Mutating a minibinder against a DinB-like domain-containing protein from Cytophagia

Target sequence: MKKDQIKEALTSSYLNFVNSCDSLTKDEFEYAPEGKWSAGQQMEHLIKSTSPLHKGMGLPKFLIKFRFGKANRPSKTFDQLVGRYKEKLGLGGVASAAFTPQKIDFNQKKKLINQLQNNIESINQKLDKWTEAQLDEFIFPHPLLGKITIREMMYFTIHHADHHRNLIKIYLKGV

Starting binder, 72 residues: NEEIEKVERMLDKLADQLDDLQADRIELYMSDNGIANPEDRYYYNFYKELIEAAKEGREMLEEELERLKAAQ

Structure prediction before any mutation:
Amino acid sequence: MKKDQIKEALTSSYLNFVNSCDSLTKDEFEYAPEGKWSAGQQMEHLIKSTSPLHKGMGLPKFLIKFRFGKANRPSKTFDQLVGRYKEKLGLGGVASAAFTPQKIDFNQKKKLINQLQNNIESINQKLDKWTEAQLDEFIFPHPLLGKITIREMMYFTIHHADHHRNLIKIYLKGV
Amino acid sequence: NEEIEKVERMLDKLADQLDDLQADRIELYMSDNGIANPEDRYYYNFYKELIEAAKEGREMLEEELERLKAAQ
């Protein structure tokens, strides 16, 4: 995908996630099945994953190269990256047996929606300062995928919203 | 002189970016009441990497600025 397609897909995937969360009642938004996350906790998770990303993309590129190095391979396609991510999830990418995220109250919903939308708008604005070649040249760390190209990180970020939106649907339906 | 002004603007912007990164990391830590989620800990560590990159960049740019001023 090129930059314009990435920006459109980022906007669309996060709007879909935000609309799904915004449509929930208080009880639906706060509902956490045993050992699973509520919609509010999934929204906060997406904020936490996108916050360092958009700020890191704003650093001078020579610092990114100096700290993280350069890519040693071509970027994967969207489907290849998402396939790899799903494979890593299937291997149990999180090993903690006892994890309890902070409760997210319904009164935080509007604030969290605004924060997430601001993060995505920031990523899209910063993409204007990245060339197509630079998206394939520079790398960032990813918790499951290791060091991946900026283009690959954009693919993950697009899919990540759809992944967690689908989890919200599954968890609420299973009640 | 033009090169000096460019480096000075880069340093100013980098200082703002460093402050923002540090504030975000503190906010993330405080909101988690301790970082229990392994994935969230990974993003916290990503902030640490970005902060260290910015600090290293500040040192590099300060050295370049000193070099440029000495050449005037």

The binder lays two helices and their connecting loop against the DinB-like target. The site has a nonpolar patch formed by target Pro52, Leu59, Phe68, Phe140, Pro141 and Pro143, alongside positive charges at Lys48, Lys55 and Arg67. The binder's loop reaches target Phe99. All structures and outcomes here are computed predictions, not measurements, and real binding may differ.

Each mutant is built on the current lead, the best binder so far, and compared with it. The starting design is the first lead.

1. Lys13Thr replaces a lysine in the first helix that lies near another positive charge, target Lys129. Predicted affinity is essentially unchanged, and the mutation is not kept. The threonine makes no stable contact, while binder Asp32 loses its salt bridge to target Lys48 and binder Tyr47 leaves target Ser51. The repulsion may be minor, or these losses may offset its removal.

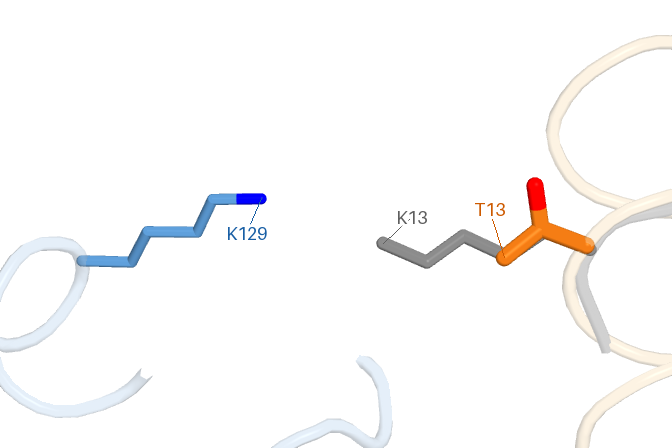
Lys13Thr near target Lys129, with the old side chain in gray, the new one in orange and the target in blue. Throughout, dashed lines are the polar contacts of just the one model drawn; the text goes by what most predictions agree on, which may be fewer bonds.

2. Tyr47Ile and Ala53Phe alter the second helix, where the tyrosine rests on target Ser51 and Pro52 and the alanine on target Arg67. The modelled interaction gets much weaker. Ile47 retains only Pro52, while Phe53 meets target Leu59, Leu63, Ile64 and Arg67. Binder Asp20 gains a salt bridge to target Lys55, but the Asp32 bridge goes, and binder Glu49 and Leu50 both lose target Phe68. The bulky ring may disturb neighboring packing, although removing the tyrosine could matter as much.

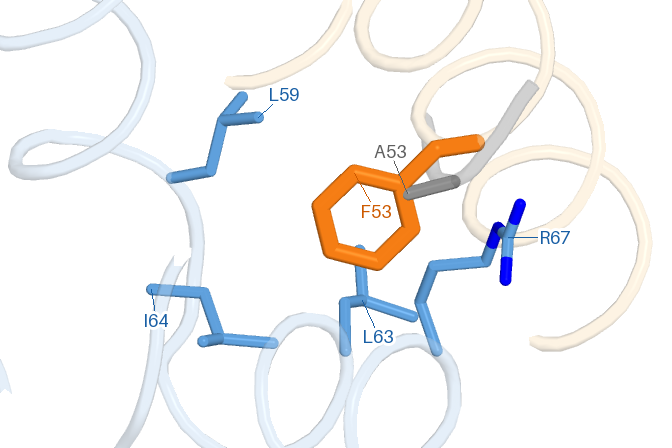
Ala53Phe with target Leu59, Leu63, Ile64 and Arg67.

3. Glu56Arg and Met60Ala, further along the second helix, replace a glutamate paired with target Arg67 and a methionine lying against target Phe62. The model finds about the same affinity, so the current lead stays. Arg56 settles against target Phe66, Ala60 has no lasting partner, and the binder's Asp32 bridge is lost. Neither original contact appears essential, though the new packing may compensate.

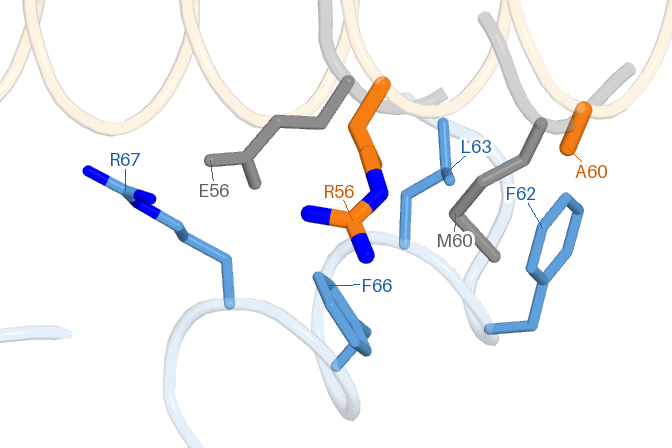
Glu56Arg and Met60Ala with target Phe62, Leu63, Phe66 and Arg67.

4. Ser31Ala and Phe46Trp change one residue in each helix. The serine's backbone hydrogen-bonds to target Gln102, and the phenylalanine sits against target Pro52, Phe140 and Pro141. Together they are predicted to weaken binding. Ala31 only grazes target Glu44 and Gln102, whereas Trp46 keeps the old partners and adds target Leu53 and Met153. The cost could come from the missing hydrogen bond or from accommodating a larger ring.

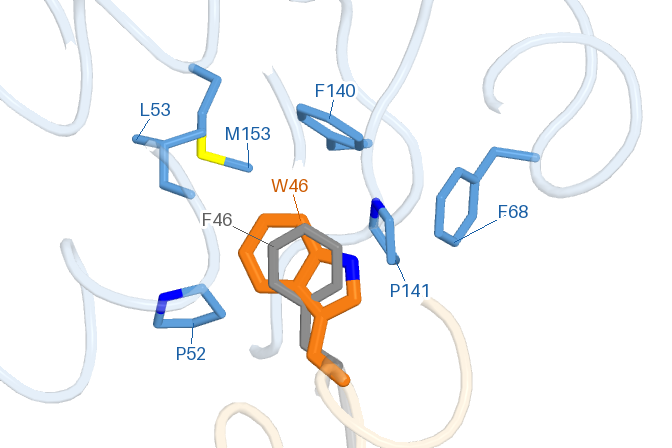
Phe46Trp among target Pro52, Leu53, Phe68, Phe140, Pro141 and Met153.

5. Met60Leu swaps the flexible methionine that touches target Phe62 for a branched nonpolar residue. Predicted binding holds level, and the methionine stays. Leu60 makes no persistent contact with the target. As with alanine here, losing Phe62 has little apparent cost, suggesting that this part of the second helix contributes little.

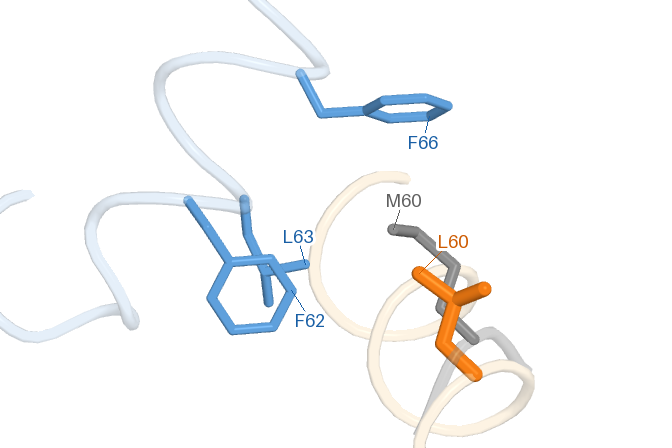
Met60Leu near target Phe62, Leu63 and Phe66.

6. Tyr43Trp enlarges an aromatic residue in the second helix that lies against target Lys48 and Ser49. There is no clear predicted gain or loss, and the mutant is set aside. The tryptophan preserves both contacts and also reaches target Pro52 and Pro143. The contacts do not explain why this added packing brings no benefit.

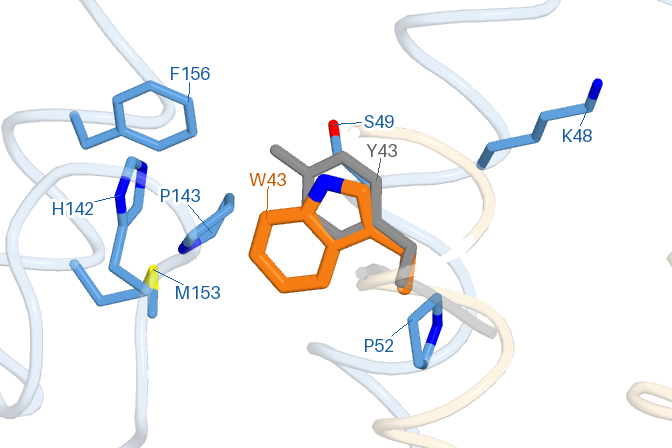
Tyr43Trp with surrounding target residues, including Lys48, Ser49, Pro52 and Pro143.

7. Asp32Gln removes the charge from the loop residue that forms a salt bridge with target Lys48. The modelled interaction is about as strong as before, leaving the current lead in place. Gln32 merely brushes target Glu44. The bridge seems dispensable, perhaps because binder Asp40 also pairs with that lysine.

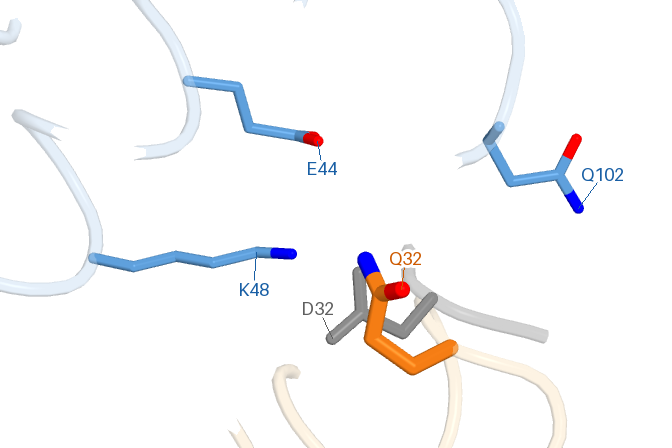
Asp32Gln with target Glu44, Lys48 and Gln102.

8. Ala36Lys and Asn37Ser change adjacent loop residues. Both originals touch target Phe99, and the asparagine also meets target Trp37. Predicted affinity hardly moves, and neither mutation is retained. Lys36 skims target Phe99 and Thr100, Ser37 has only a glancing contact with Phe99, and the binder's Asp32 bridge drops out. Close packing by these loop side chains probably adds little.

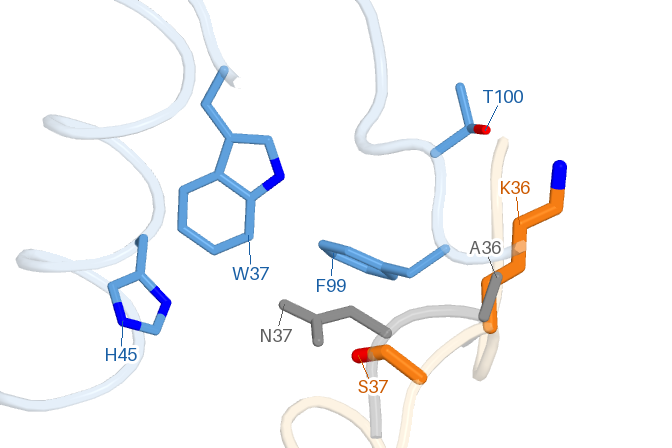
Ala36Lys and Asn37Ser near target Trp37, His45, Phe99 and Thr100.

9. Asn37Gln lengthens the loop amide beside target Trp37 and Phe99 by one carbon. By the model, this mutant is about as likely to bind as the current lead, which stays. Gln37 touches Phe99 and hydrogen-bonds to its backbone, but gives up Trp37. Binder Glu56 gains target Phe66, while binder Leu14 loses target Leu63. These exchanges may cancel, particularly since a new hydrogen bond must replace bonds to water.

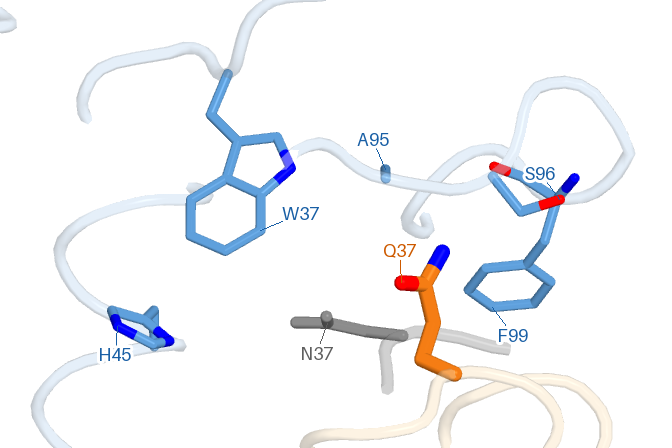
Asn37Gln with target Trp37, His45, Ala95, Ser96 and Phe99.

10. Asp40Tyr and Ala53Arg replace two residues in the second helix, an aspartate paired with target Lys48 and the alanine against target Arg67. The result is a large predicted loss. Tyr40 touches Lys48 without a salt bridge, and binder Asp32 loses its bridge too. Arg53 meets target Leu63 and Arg67, bringing like charges together. Binder Glu39 gains target Pro143 but loses its hydrogen bond to target His45. A poorer charge match is a plausible cause, though neither mutation is tested alone.

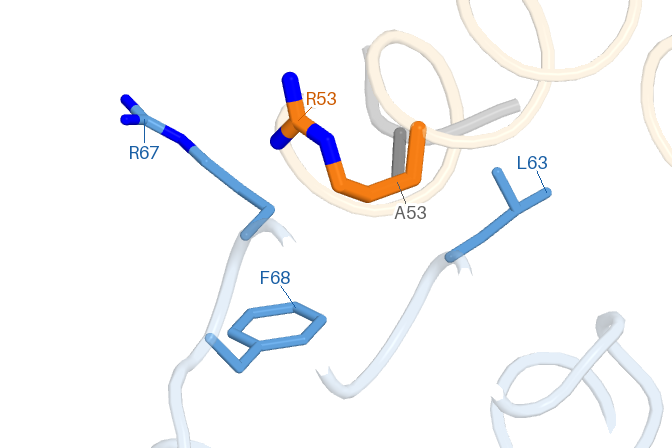
Ala53Arg beside target Leu63, Arg67 and Phe68.

11. Tyr42Val and Glu56Gln, both in the second helix, shrink a ring that rests on target His142 and Pro143 and neutralize a salt-bridge partner of target Arg67. Computed affinity remains similar, so neither is adopted. Val42 holds only Pro143, while Gln56 hydrogen-bonds to Arg67 and touches target Phe66. The binder's Asp32 bridge is again absent. A neutral polar group may be an adequate substitute at position 56.

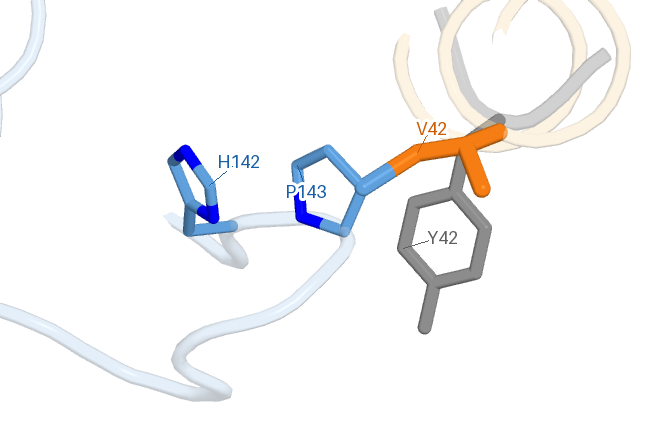
Tyr42Val with target His142 and Pro143.

12. Tyr43Thr and Leu61Ile change the ring against target Lys48 and Ser49 and a leucine, later in the same helix, that just reaches target Phe62. Binding is predicted to stay much the same, and the current lead is unchanged. Thr43 contacts target Pro52 instead, and Ile61 has no consistent partner. Position 43 apparently can do without a large ring.

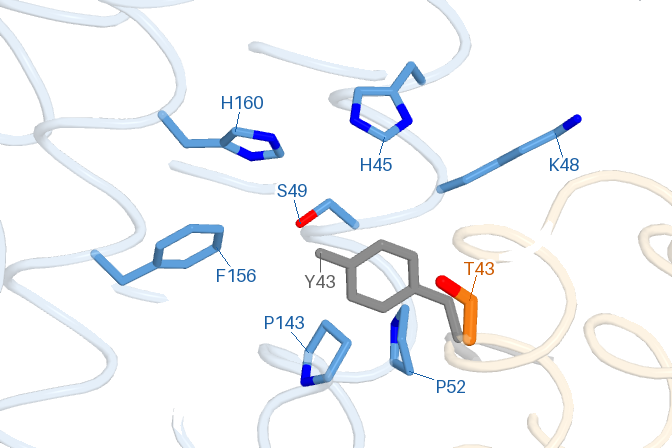
Tyr43Thr with nearby target residues, including His45, Lys48, Ser49 and Pro52.

13. Ala36Asp puts an acid at the loop position touching target Phe99, and Tyr43Ile replaces the ring on target Lys48 and Ser49 with a branched hydrocarbon. The pair is neutral for predicted affinity and is not carried forward. Asp36 finds no stable contact, Ile43 keeps only Lys48, and the binder's Asp32 bridge is lost. Both mutated positions again look tolerant.

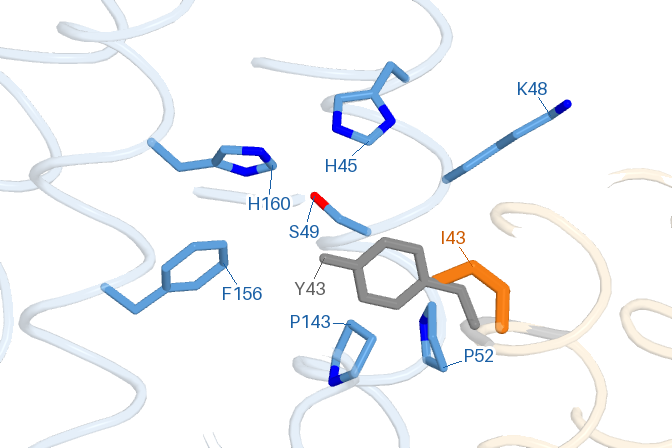
Tyr43Ile and neighboring target residues, including Lys48, Ser49, Pro52 and Pro143.

14. Glu39Ile places a nonpolar side chain early in the second helix, where the glutamate touches and hydrogen-bonds to target His45. Predicted affinity increases, and this mutant becomes the current lead. Ile39 only grazes His45, binder Pro38 now rests on target Phe99, and the binder's Asp32 bridge is lost. The isoleucine's own contacts do not explain the gain. It may avoid the cost of partly burying a charge, or let the start of the helix settle more favorably.

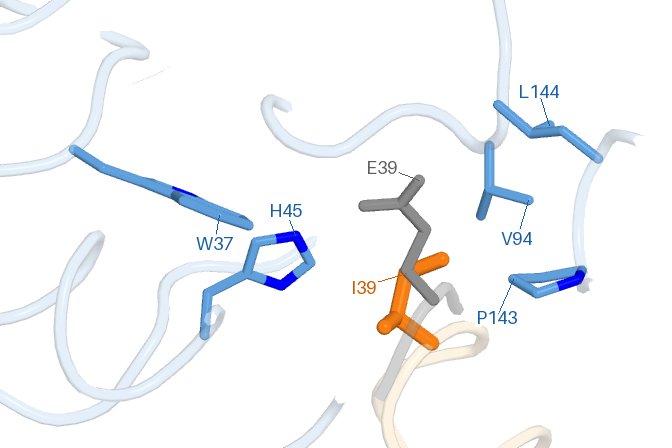
Glu39Ile with target Trp37, His45, Val94, Pro143 and Leu144.

15. Asn33Asp and Tyr43Phe are added to the lead carrying Ile39. The loop asparagine lightly touches target Gln102, and the tyrosine lies against target Lys48 and Ser49. The modelled interaction gets weaker. Asp33 has no lasting contact, Phe43 keeps both partners and adds target His45, and binder Tyr42 loses a hydrogen bond to the backbone of target His142. Earlier tolerance at position 43 casts suspicion on the new loop charge, but those mutants came from a different lead, so the missing hydroxyl cannot be excluded.

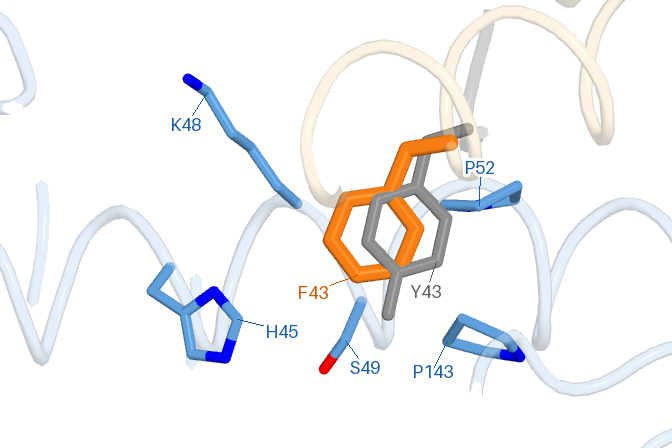
Tyr43Phe with target His45, Lys48, Ser49, Pro52 and Pro143.

16. Gln17Met and Pro38Asp alter both helices. The glutamine hydrogen-bonds to the backbone of target Gly58 and touches target Leu59, while the proline opens the second helix against target Phe99. Predicted affinity decreases. Met17 contacts Gly58 and Leu59 without the hydrogen bond, and Asp38 holds no target residue. Although binder Leu14 and Tyr43 gain some packing, binder Leu50 loses target Leu59 and binder Tyr42 loses its bond to the backbone of target Pro141. Either mutation could be loosening the fit.

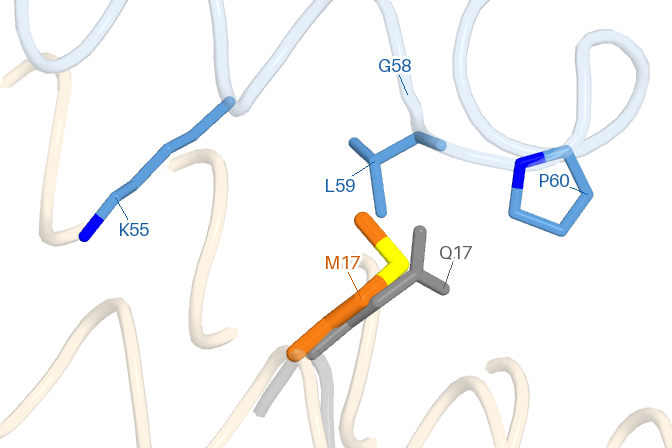
Gln17Met beside target Lys55, Gly58, Leu59 and Pro60.

17. Met30Leu changes a residue in the first helix with no regular target contact. Its companion, Tyr42His, replaces a ring that lies along target Pro141, His142 and Pro143 and hydrogen-bonds to the backbone of the first two. The pair is predicted to strengthen binding, and both mutations are kept. His42 preserves the packing and the Pro141 bond, Leu30 still has no stable partner, and binder Ile39 now meets target Pro143. The smaller ring may let the isoleucine approach, or leucine may steady the binder's fold, but the two effects cannot be separated.

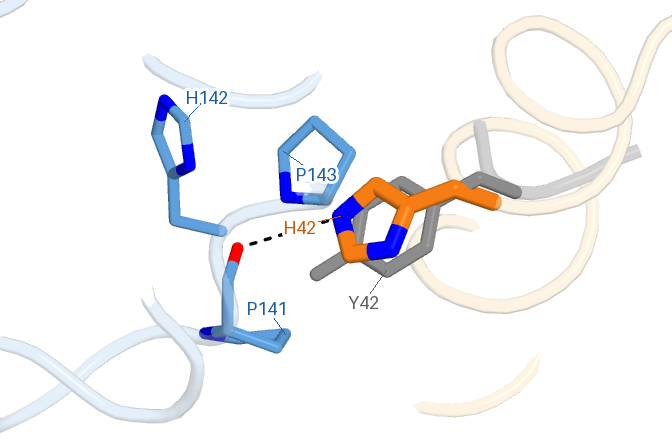
Tyr42His with target Pro141, His142 and Pro143.

The best design overall combines Met30Leu, Glu39Ile and Tyr42His. Its interface is modelled with confidence, and its predicted affinity exceeds that of the starting binder.

Final sequence: NEEIEKVERMLDKLADQLDDLQADRIELYLSDNGIANPIDRHYYNFYKELIEAAKEGREMLEEELERLKAAQ

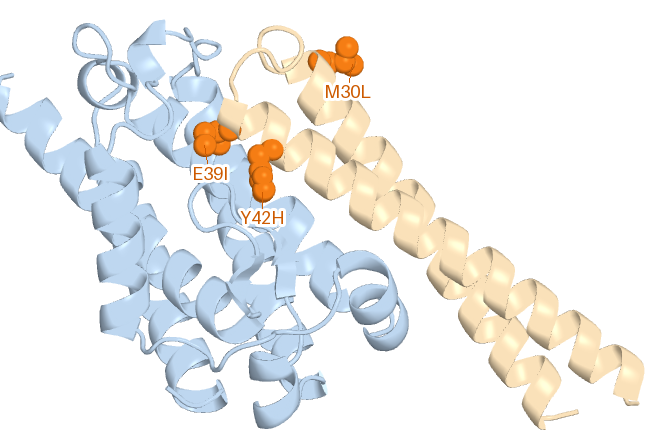
The final complex, with the target in pale blue, the binder in pale orange and the mutated side chains as orange spheres.

Against this target, the predictions favor a nonpolar helical face bordered by acidic residues. Binder Phe46, Tyr47 and Leu50 cover the patch around target Pro52, while binder Asp24, Asp40 and Glu49 pair with target Lys55, Lys48 and Arg67, respectively. None of these is mutated alone, so their importance is inferred mainly from the structure. At position 39 the model prefers isoleucine to glutamate, and in the final complex it rests on target Val94 and Pro143. Histidine at 42, introduced together with Leu30, supplies a compact ring that bonds to the target backbone. Binder Gln17 offers another backbone hydrogen bond and, along with Pro38, looks worth preserving.

The predictions also favor keeping binder position 53 small, since both large losses include a bulky residue there. They argue for caution about removing the acid at 40, enlarging Phe46, shrinking Tyr47 or adding aspartate at 33 or 38, though each of these warnings comes from a double mutant. Binder positions 13, 32, 36, 37, 56, 60 and, in most mutants, 43 accept changes with little predicted effect. Extra contacts alone are a poor guide, and the model appears to favor side chains that fit without disturbing the packing and charge pairs around them.